# Mutations in a minibinder against a bacterial nucleotidyltransferase domain-containing protein

A protein surface made largely of strands and loops poses a mixed chemical problem. Backbone amides, hydrophobic side chains and charges lie close together, and a partner that covers the greasy parts must also compensate the polar groups it takes out of water. Such a site, on a bacterial nucleotidyltransferase domain-containing protein, was the target of an 87-residue minibinder. All structures and binding outcomes described here were computed rather than measured.

Target sequence: MLQASLQRVLEKLRTEVQAFYGERLVSLVIFGSVGRGTPGFDSDIDFLVIVRDPPAGRMKRIREFDAVEERINPLIESLRPDGIHTSLSPVIKSPEEALQGSPLFFDMVEDAKILFDPGGFFAGVLAKSRNRLQALGSQRVRLGNAWYWILKPDIQRGEVFEI

Starting binder sequence: MEYRASDGAILRVDKRDGRLSFVTDLAPDSTVPPDARRTATLRKLAPGDDDEFLYTFTIDSADGITEFFIYINDRAEVLGAAIEVLQ

Co-folded model of the target and the binder:
Amino acid sequence: MLQASLQRVLEKLRTEVQAFYGERLVSLVIFGSVGRGTPGFDSDIDFLVIVRDPPAGRMKRIREFDAVEERINPLIESLRPDGIHTSLSPVIKSPEEALQGSPLFFDMVEDAKILFDPGGFFAGVLAKSRNRLQALGSQRVRLGNAWYWILKPDIQRGEVFEI
Amino acid sequence: MEYRASDGAILRVDKRDGRLSFVTDLAPDSTVPPDARRTATLRKLAPGDDDEFLYTFTIDSADGITEFFIYINDRAEVLGAAIEVLQ
Repeated sequence: MLQASLQRVLEKLRTEVQAFYGERLVSLVIFGSVGRGTPGFDSDIDFLVIVRDPPAGRMKRIREFDAVEERINPLIESLRPDGIHTSLSPVIKSPEEALQGSPLFFDMVEDAKILFDPGGFFAGVLAKSRNRLQALGSQRVRLGNAWYWILKPDIQRGEVFEI
Repeated sequence: MEYRASDGAILRVDKRDGRLSFVTDLAPDSTVPPDARRTATLRKLAPGDDDEFLYTFTIDSADGITEFFIYINDRAEVLGAAIEVLQ
């Protein structure tokens, strides 16, 4: 029930995001508990939109996305009687920003669910993040519902450690 | 930015071309043993928070533990820092 309902929201999200951004849309990626496949009834839907030429500033990007959210909200509200209290949690980046990398991407190496990436742009970003983790000798440690990365276990004094 | 612990351990944090770099060092009068081990970890902070992360640099020896806590956002901007020395 929960999984099927969230899948309906993800399909609606993909459709509405593609319709709104059109050719500007580069990638759409689910992360967090939904991407990992471990959502709860109160889990947000965490997702990354990579879009060409977004407005400068986080708030302007979110305001632009409101139009998409309005088209999805009726479906989300229809799930509340089933005890599902989800909401959309967008992160919106340009391709240039994504190429610089982000600590957000390290967990996605393991947990991302790609909804749209026809040119392989985000697959390439993840490969770069994976290579950086490998070059550092990084290991992911999972403790119950929490995780962390041991990025570099033996740093020398004076060594430049770059991320 | 340079962070200096009471035992003479030093962590320098710089941002170049959108990337963070870190260098550990010791002050001339540092009490940190030469055989201390240095480790860096990254953890995403509390579920449901904005995309914030914690880098922890640990200097661990027989004499104690020194930790630098560097808080960042998803753009690798430093939000704050803390230092603990346990002997």

In the starting model, binder strand 3 paired with the target's C-terminal stretch from Gly158 to Ile163, while strand 4 ran along target Trp149 to Ile155. Strands 5 and 6 added hydrophobic side chains. Each mutant was made from the running best and compared with it.

## V23Q

The mutation V23Q, in binder strand 3, was predicted to be helpful and was carried forward. Valine had rested against target Gly158 and Val160. Glutamine kept those contacts, reached target Glu159 and formed a hydrogen bond to the backbone of Gly158. Elsewhere, binder Ala40 lost contact with target Phe161, and binder Phe57 with target Ile155. The gain plausibly came from the longer side chain, whose amide can satisfy exposed loop backbone as valine cannot.

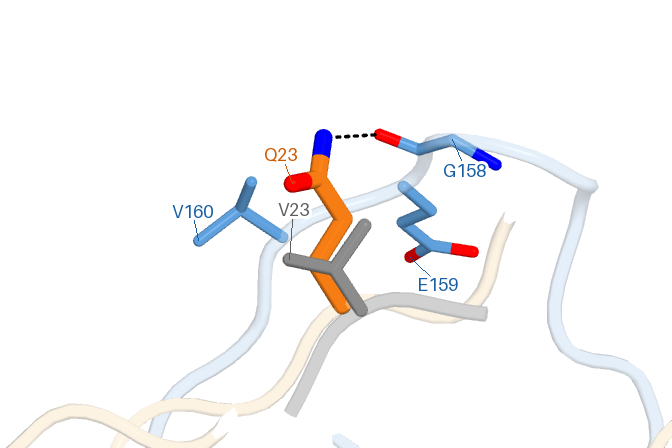
V23Q, with the old side chain in gray, the new one in orange, and target Gly158, Glu159 and Val160 in blue. These views use one predicted model apiece and draw its polar contacts as dashes; only those that persist from model to model count as bonds in the text.

## A76N

With A76N, in a binder loop, the mutant came out ahead in the prediction and became the running best. Alanine had only grazed target Pro103, and asparagine lay just as lightly against target Gly101 and Pro103. A polar side chain may suit this rim position, but the contacts did not explain the gain.

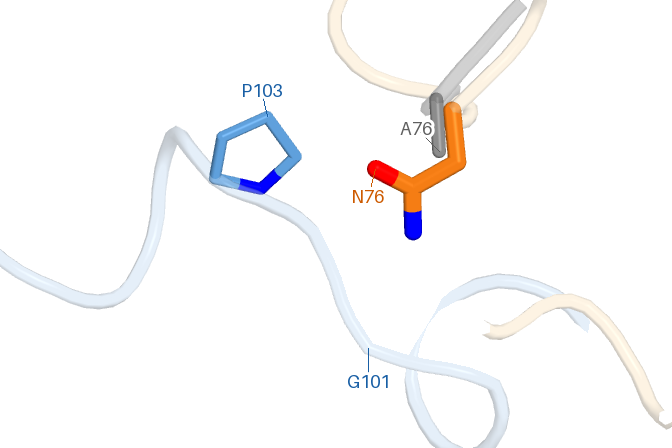
A76N beside target Gly101 and Pro103.

## A40E

The strand 4 mutation A40E brought a large predicted loss and was discarded. The backbone of binder Ala40 had been hydrogen-bonded to that of target Leu151 and Lys152. The mutant could not be placed reliably on the target, so its contacts were unknown. One inference was that a larger, charged side chain could be neither accommodated nor hydrated where the chains met so closely.

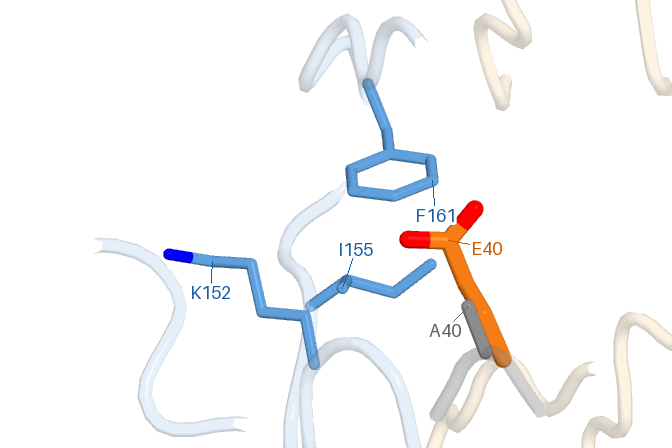
The site of A40E, with target Lys152, Ile155 and Phe161.

## R38P

R38P, also in strand 4, was predicted to be harmless, but offered no gain and was not kept. Arginine had touched target Ile155 and Arg157 and shared a backbone hydrogen bond with Ile155. Proline, which has no amide hydrogen, stayed against Ile155 without that bond, and the bonds from binder Thr39 and Ala40 to target Pro153 and Lys152 also disappeared. A new salt bridge between binder Arg37 and target Asp154 may have compensated.

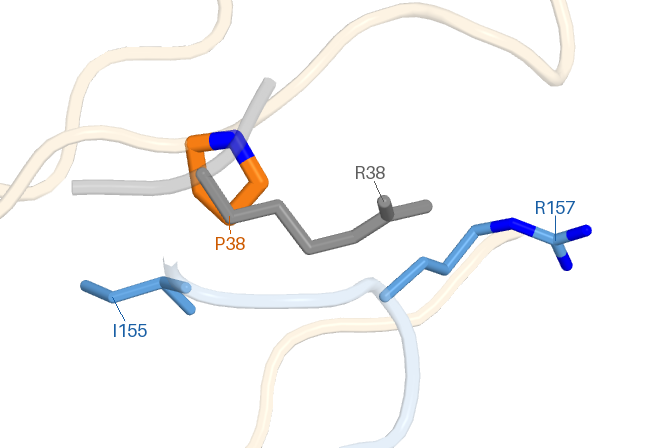
R38P next to target Ile155 and Arg157.

## R38L, R43L and D51Q

Together, R38L, R43L and D51Q ranked level with the running best, which stayed in place. Binder Leu38 preserved the backbone bond and packing with target Ile155, though not the contact with Arg157, and binder Leu43 lay against target Tyr148 as arginine had. The binder's loop residue 51 went from brushing target Val91 to nestling among Phe31, Val91 and Leu104. The arginine charges thus seemed dispensable, although opposing effects could have cancelled.

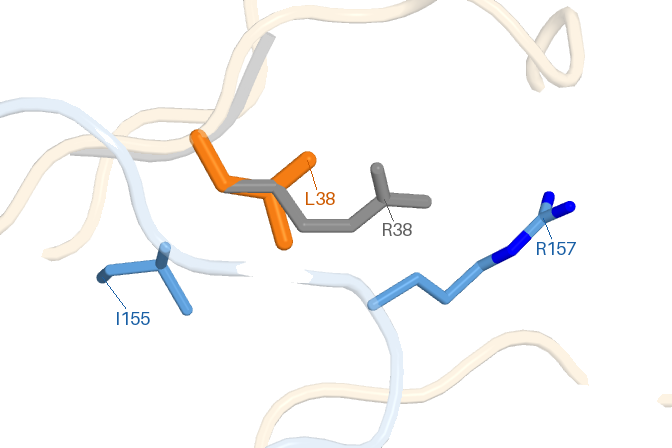
R38L with target Ile155 and Arg157.

## Q23V

The reversion Q23V ranked lower, so glutamine was retained. Valine gave up the hydrogen bond to target Gly158 and the contact with Glu159. Binder Ala40 and Phe57 regained their contacts with target Phe161 and Ile155, respectively, but these apparently counted for less than glutamine's hold on the loop.

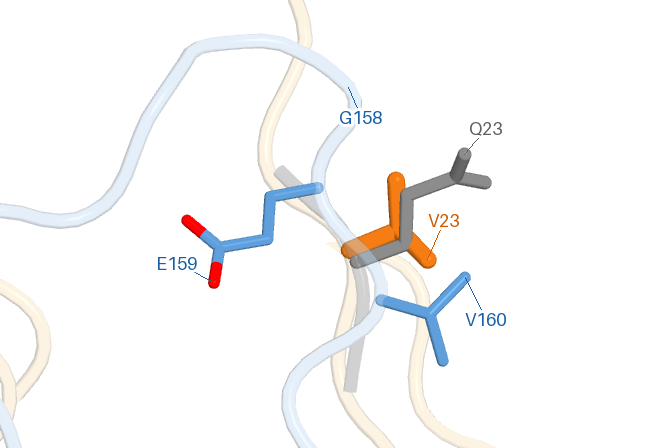
Q23V against target Gly158, Glu159 and Val160.

## N76Q

Lengthening the binder's loop amide through N76Q left the prediction essentially unchanged, and asparagine stayed. Glutamine settled against target Pro103, where asparagine had only skimmed Gly101 and Pro103. Closer packing therefore seemed to add little, and either amide served.

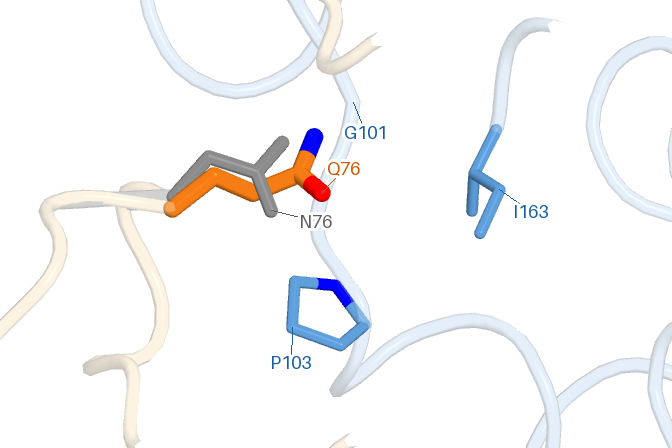
N76Q near target Gly101, Pro103 and Ile163.

## A40W

A40W was predicted to be harmful and was dropped. Tryptophan kept alanine's backbone bonds to target Leu151 and Lys152 and pressed against those residues as well as Leu136, Ile155, Phe161 and Ile163. Meanwhile, binder Gln23 lost touch with target Glu159. The added contacts may have reflected crowding more than fit. Taken with A40E, the result suggested that this position had room only for a small side chain.

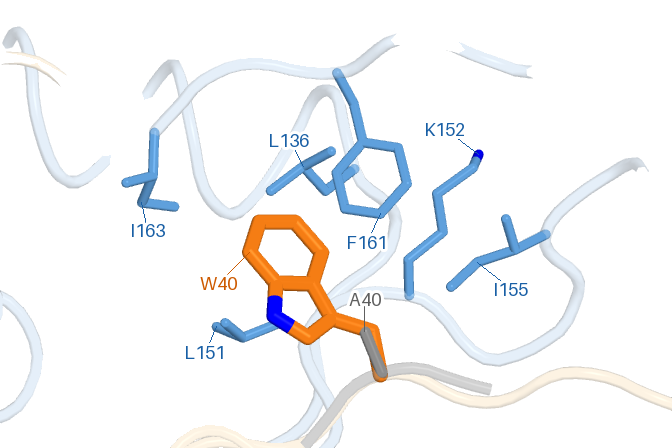
A40W among target Leu136, Leu151, Lys152, Ile155, Phe161 and Ile163.

## D17S, L20I and K44R

The mutant carrying D17S, L20I and K44R came out behind in the prediction and was set aside. In strand 3, binder Leu20 had made a backbone hydrogen bond with target Ile163, whereas isoleucine merely grazed Phe161 and Ile163. Binder residue 17 lost a faint contact with target Gln100, and binder residue 44 exchanged one with target Trp147 for one with Phe31.

Nearby, binder Ser21 and Phe22 drew away from target Glu162 and Ile163, and binder Arg75 approached the like charge of target Arg58. Loosened pairing with the target's C-terminus was a plausible cause, but no single mutation could be blamed.

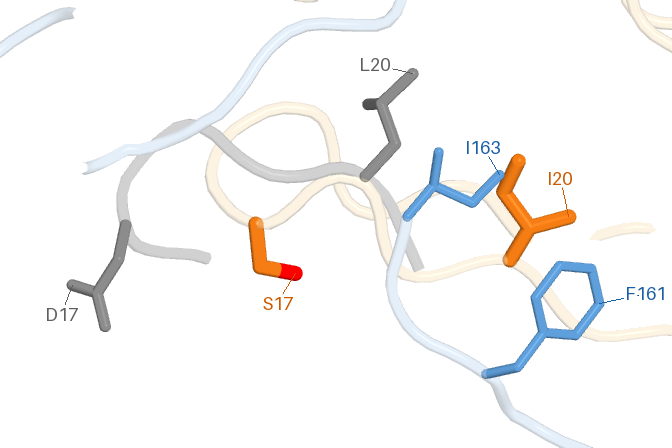
L20I and D17S, with the old binder laid onto the new pose and target Phe161 and Ile163 drawn.

## P34Y, T39L and T41I

Combining P34Y, T39L and T41I produced neither a predicted gain nor a loss, and none was kept. In a binder loop, Tyr34 lay along target Arg157 and hydrogen-bonded to it, where proline had hardly reached. In strand 4, binder Leu39 still touched target Pro153 but lacked threonine's hydroxyl to bond with its backbone, while binder Ile41 kept target Tyr148 and lost Ile150. These changes may have offset one another.

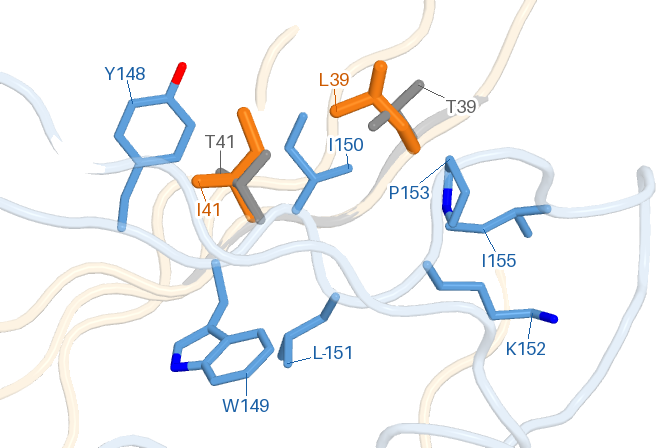
T41I and T39L along target Tyr148 to Pro153 and Ile155.

## R16N

R16N, in binder strand 2, was neutral in the prediction and was not adopted. Neither arginine nor asparagine held a lasting contact with the target in this comparison, consistent with a peripheral position.

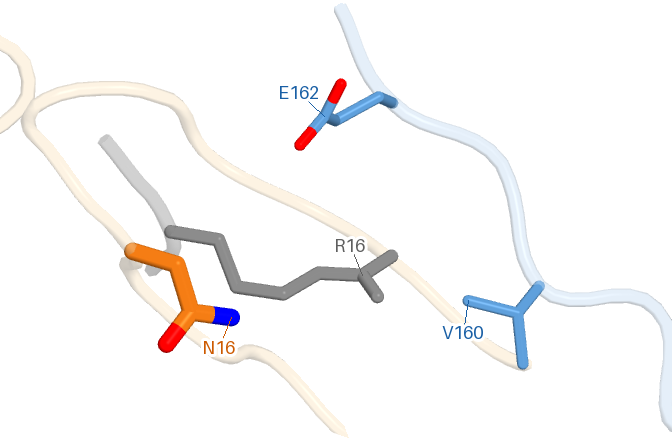
R16N with target Val160 and Glu162.

## Y55N

The strand 5 mutation Y55N was predicted to be harmless, leaving the running best as it was. Tyrosine had leaned on target Leu151 and Ile163, while asparagine scarcely reached Ile163. Since removing the ring cost nothing evident, tyrosine probably made little net contribution.

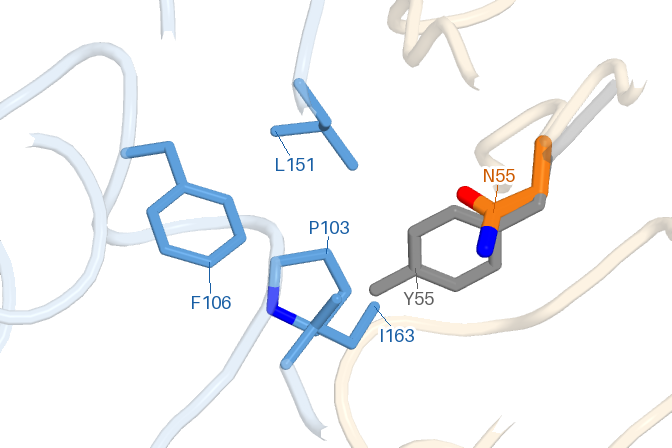
Y55N facing target Pro103, Phe106, Leu151 and Ile163.

## F53Y

F53Y, on the same binder strand, ranked about equal and was not carried forward. Both rings covered target Pro103 and Leu104. This hydrophobic patch apparently tolerated the extra hydroxyl without making use of it.

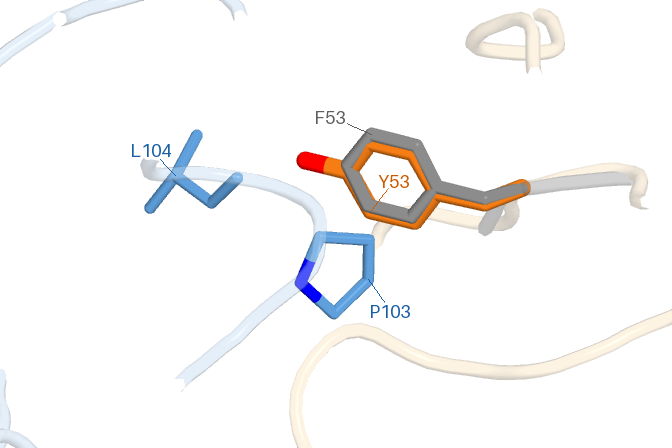
F53Y over target Pro103 and Leu104.

## R16H, L26W and D74E

R16H, L26W and D74E jointly made no appreciable difference to the prediction and were left behind. Binder His16, like arginine, had no stable target contact, and binder Trp26 replaced leucine against target Arg157. In a loop, binder Glu74 reproduced aspartate's salt bridge with target Lys93 and its backbone hydrogen bond to target Ser102. Although binder Leu42 lost contact with target Pro103, the main interactions survived, which probably explained the level result.

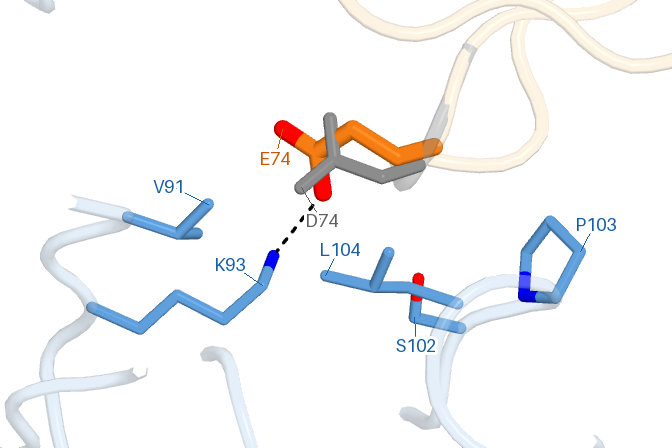
D74E with target Val91, Lys93, Ser102, Pro103 and Leu104.

## D50L

Exchanging a charge for a hydrocarbon through D50L left the ranking about the same, and aspartate remained. This binder loop position made no persistent target contact with either side chain, so leucine presumably found nothing to bury itself against.

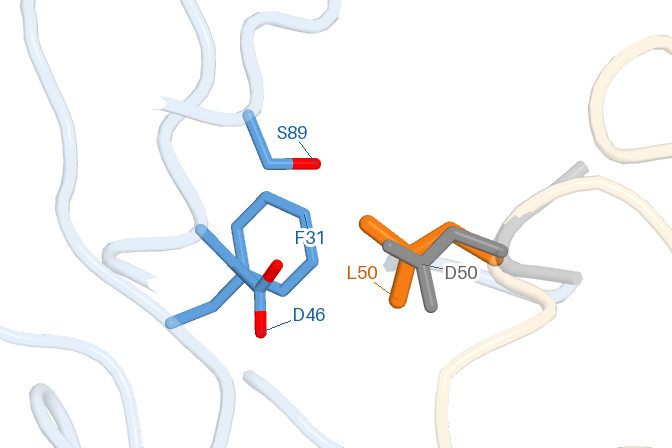
D50L with target Phe31, Asp46 and Ser89.

## Y55L

Y55L gave a predicted gain and entered the running best. Leucine kept tyrosine's contact with target Ile163 but not that with Leu151, and binder Phe57 came back against target Ile155. Because asparagine had only matched tyrosine, smaller size alone was an unlikely explanation. A compact side chain that was still hydrophobic may have let the surfaces settle while keeping Ile163 covered.

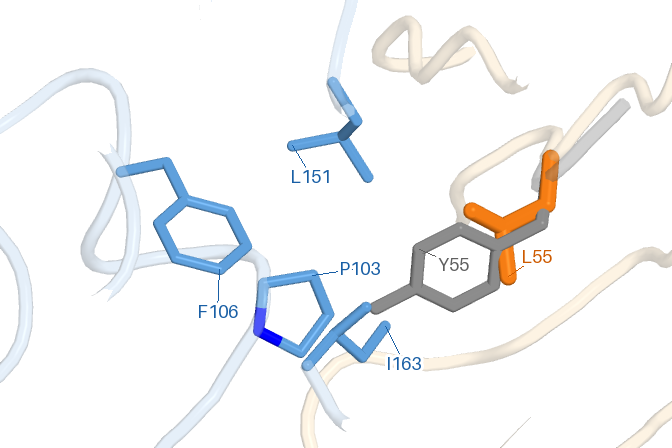
Y55L facing target Pro103, Phe106, Leu151 and Ile163.

## D14E, T24V and F57I

The mutant with D14E, T24V and F57I ranked higher, and all three mutations were carried forward. In strand 3, binder Val24 retained threonine's backbone bond with target Gly158 and added packing against Ile155. In strand 5, binder Ile57 only brushed target Ile155 and Phe161, where phenylalanine had sat firmly. Binder residue 14 had no regular target contact in either form.

Elsewhere, binder Arg38 gained a hydrogen bond to the backbone of target Ile155 and moved clear of the charge of target Arg157, while binder Ala40 and Asp51 met target Phe161 and Leu104. Repacking around Ile155 was a reasonable explanation, though no mutation was tested alone.

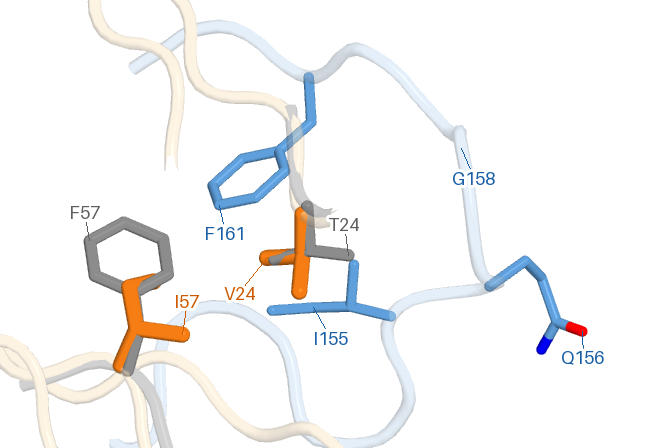
T24V and F57I around target Ile155, Gln156, Gly158 and Phe161.

## T39V

T39V was predicted to be harmless but no better, and threonine was kept. Valine, similar in shape, maintained the contact with target Pro153 without the hydrogen bond to its backbone, and binder Arg19 lost its packing with target Arg132. As the mutant containing T39L had suggested, this hydroxyl seemed to contribute little.

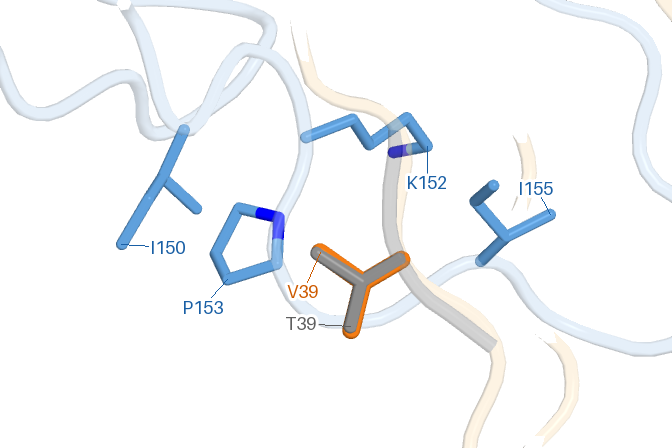
T39V beside target Ile150, Lys152, Pro153 and Ile155.

## The resulting binder and the target's preferences

The best design overall carried D14E, V23Q, T24V, Y55L, F57I and A76N. It ranked far higher than the start, and its interface was predicted with confidence.

Its sequence was: MEYRASDGAILRVEKRDGRLSFQVDLAPDSTVPPDARRTATLRKLAPGDDDEFLLTITIDSADGITEFFIYINDRNEVLGAAIEVLQ

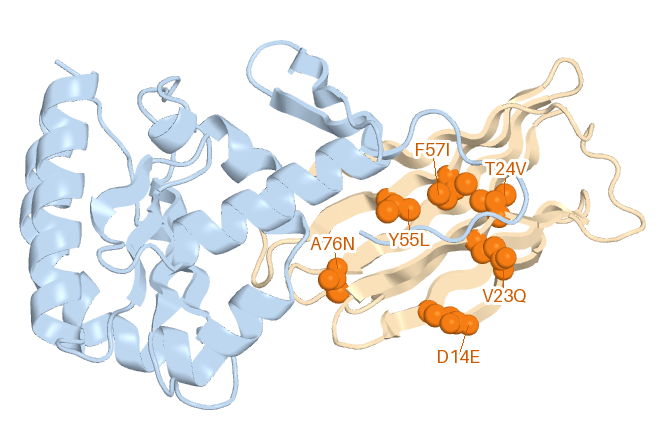
The whole final complex, with the target in pale blue, the binder in pale orange and side chains that differ from the start as orange spheres.

The predictions favored a binder that held the target's C-terminal region through backbone pairing, using positions 20, 22 and 24 in strand 3 and positions 38, 40 and 42 in strand 4. Within that frame they favored glutamine at 23, to reach the backbone of target Gly158, and a small residue, alanine, at 40. They also preferred leucine at 55 against target Ile163, an amide at 76 and, as a group with Glu14, the compact hydrophobic residues Val24 and Ile57.

Binder Phe22, Leu42 and Ile72 supplied further hydrophobic contacts but were never varied. Either aromatic residue tried at 53 covered target Pro103 and Leu104, either acid at 74 paired with target Lys93, and binder positions 16, 38, 39 and 50 were tolerant. The predictions disfavored bulk or negative charge at 40, valine at 23, and the combination that loosened pairing with target Ile163. Additional contacts did not reliably improve predicted binding, and side chains sized to fit around the paired backbones appeared to matter more.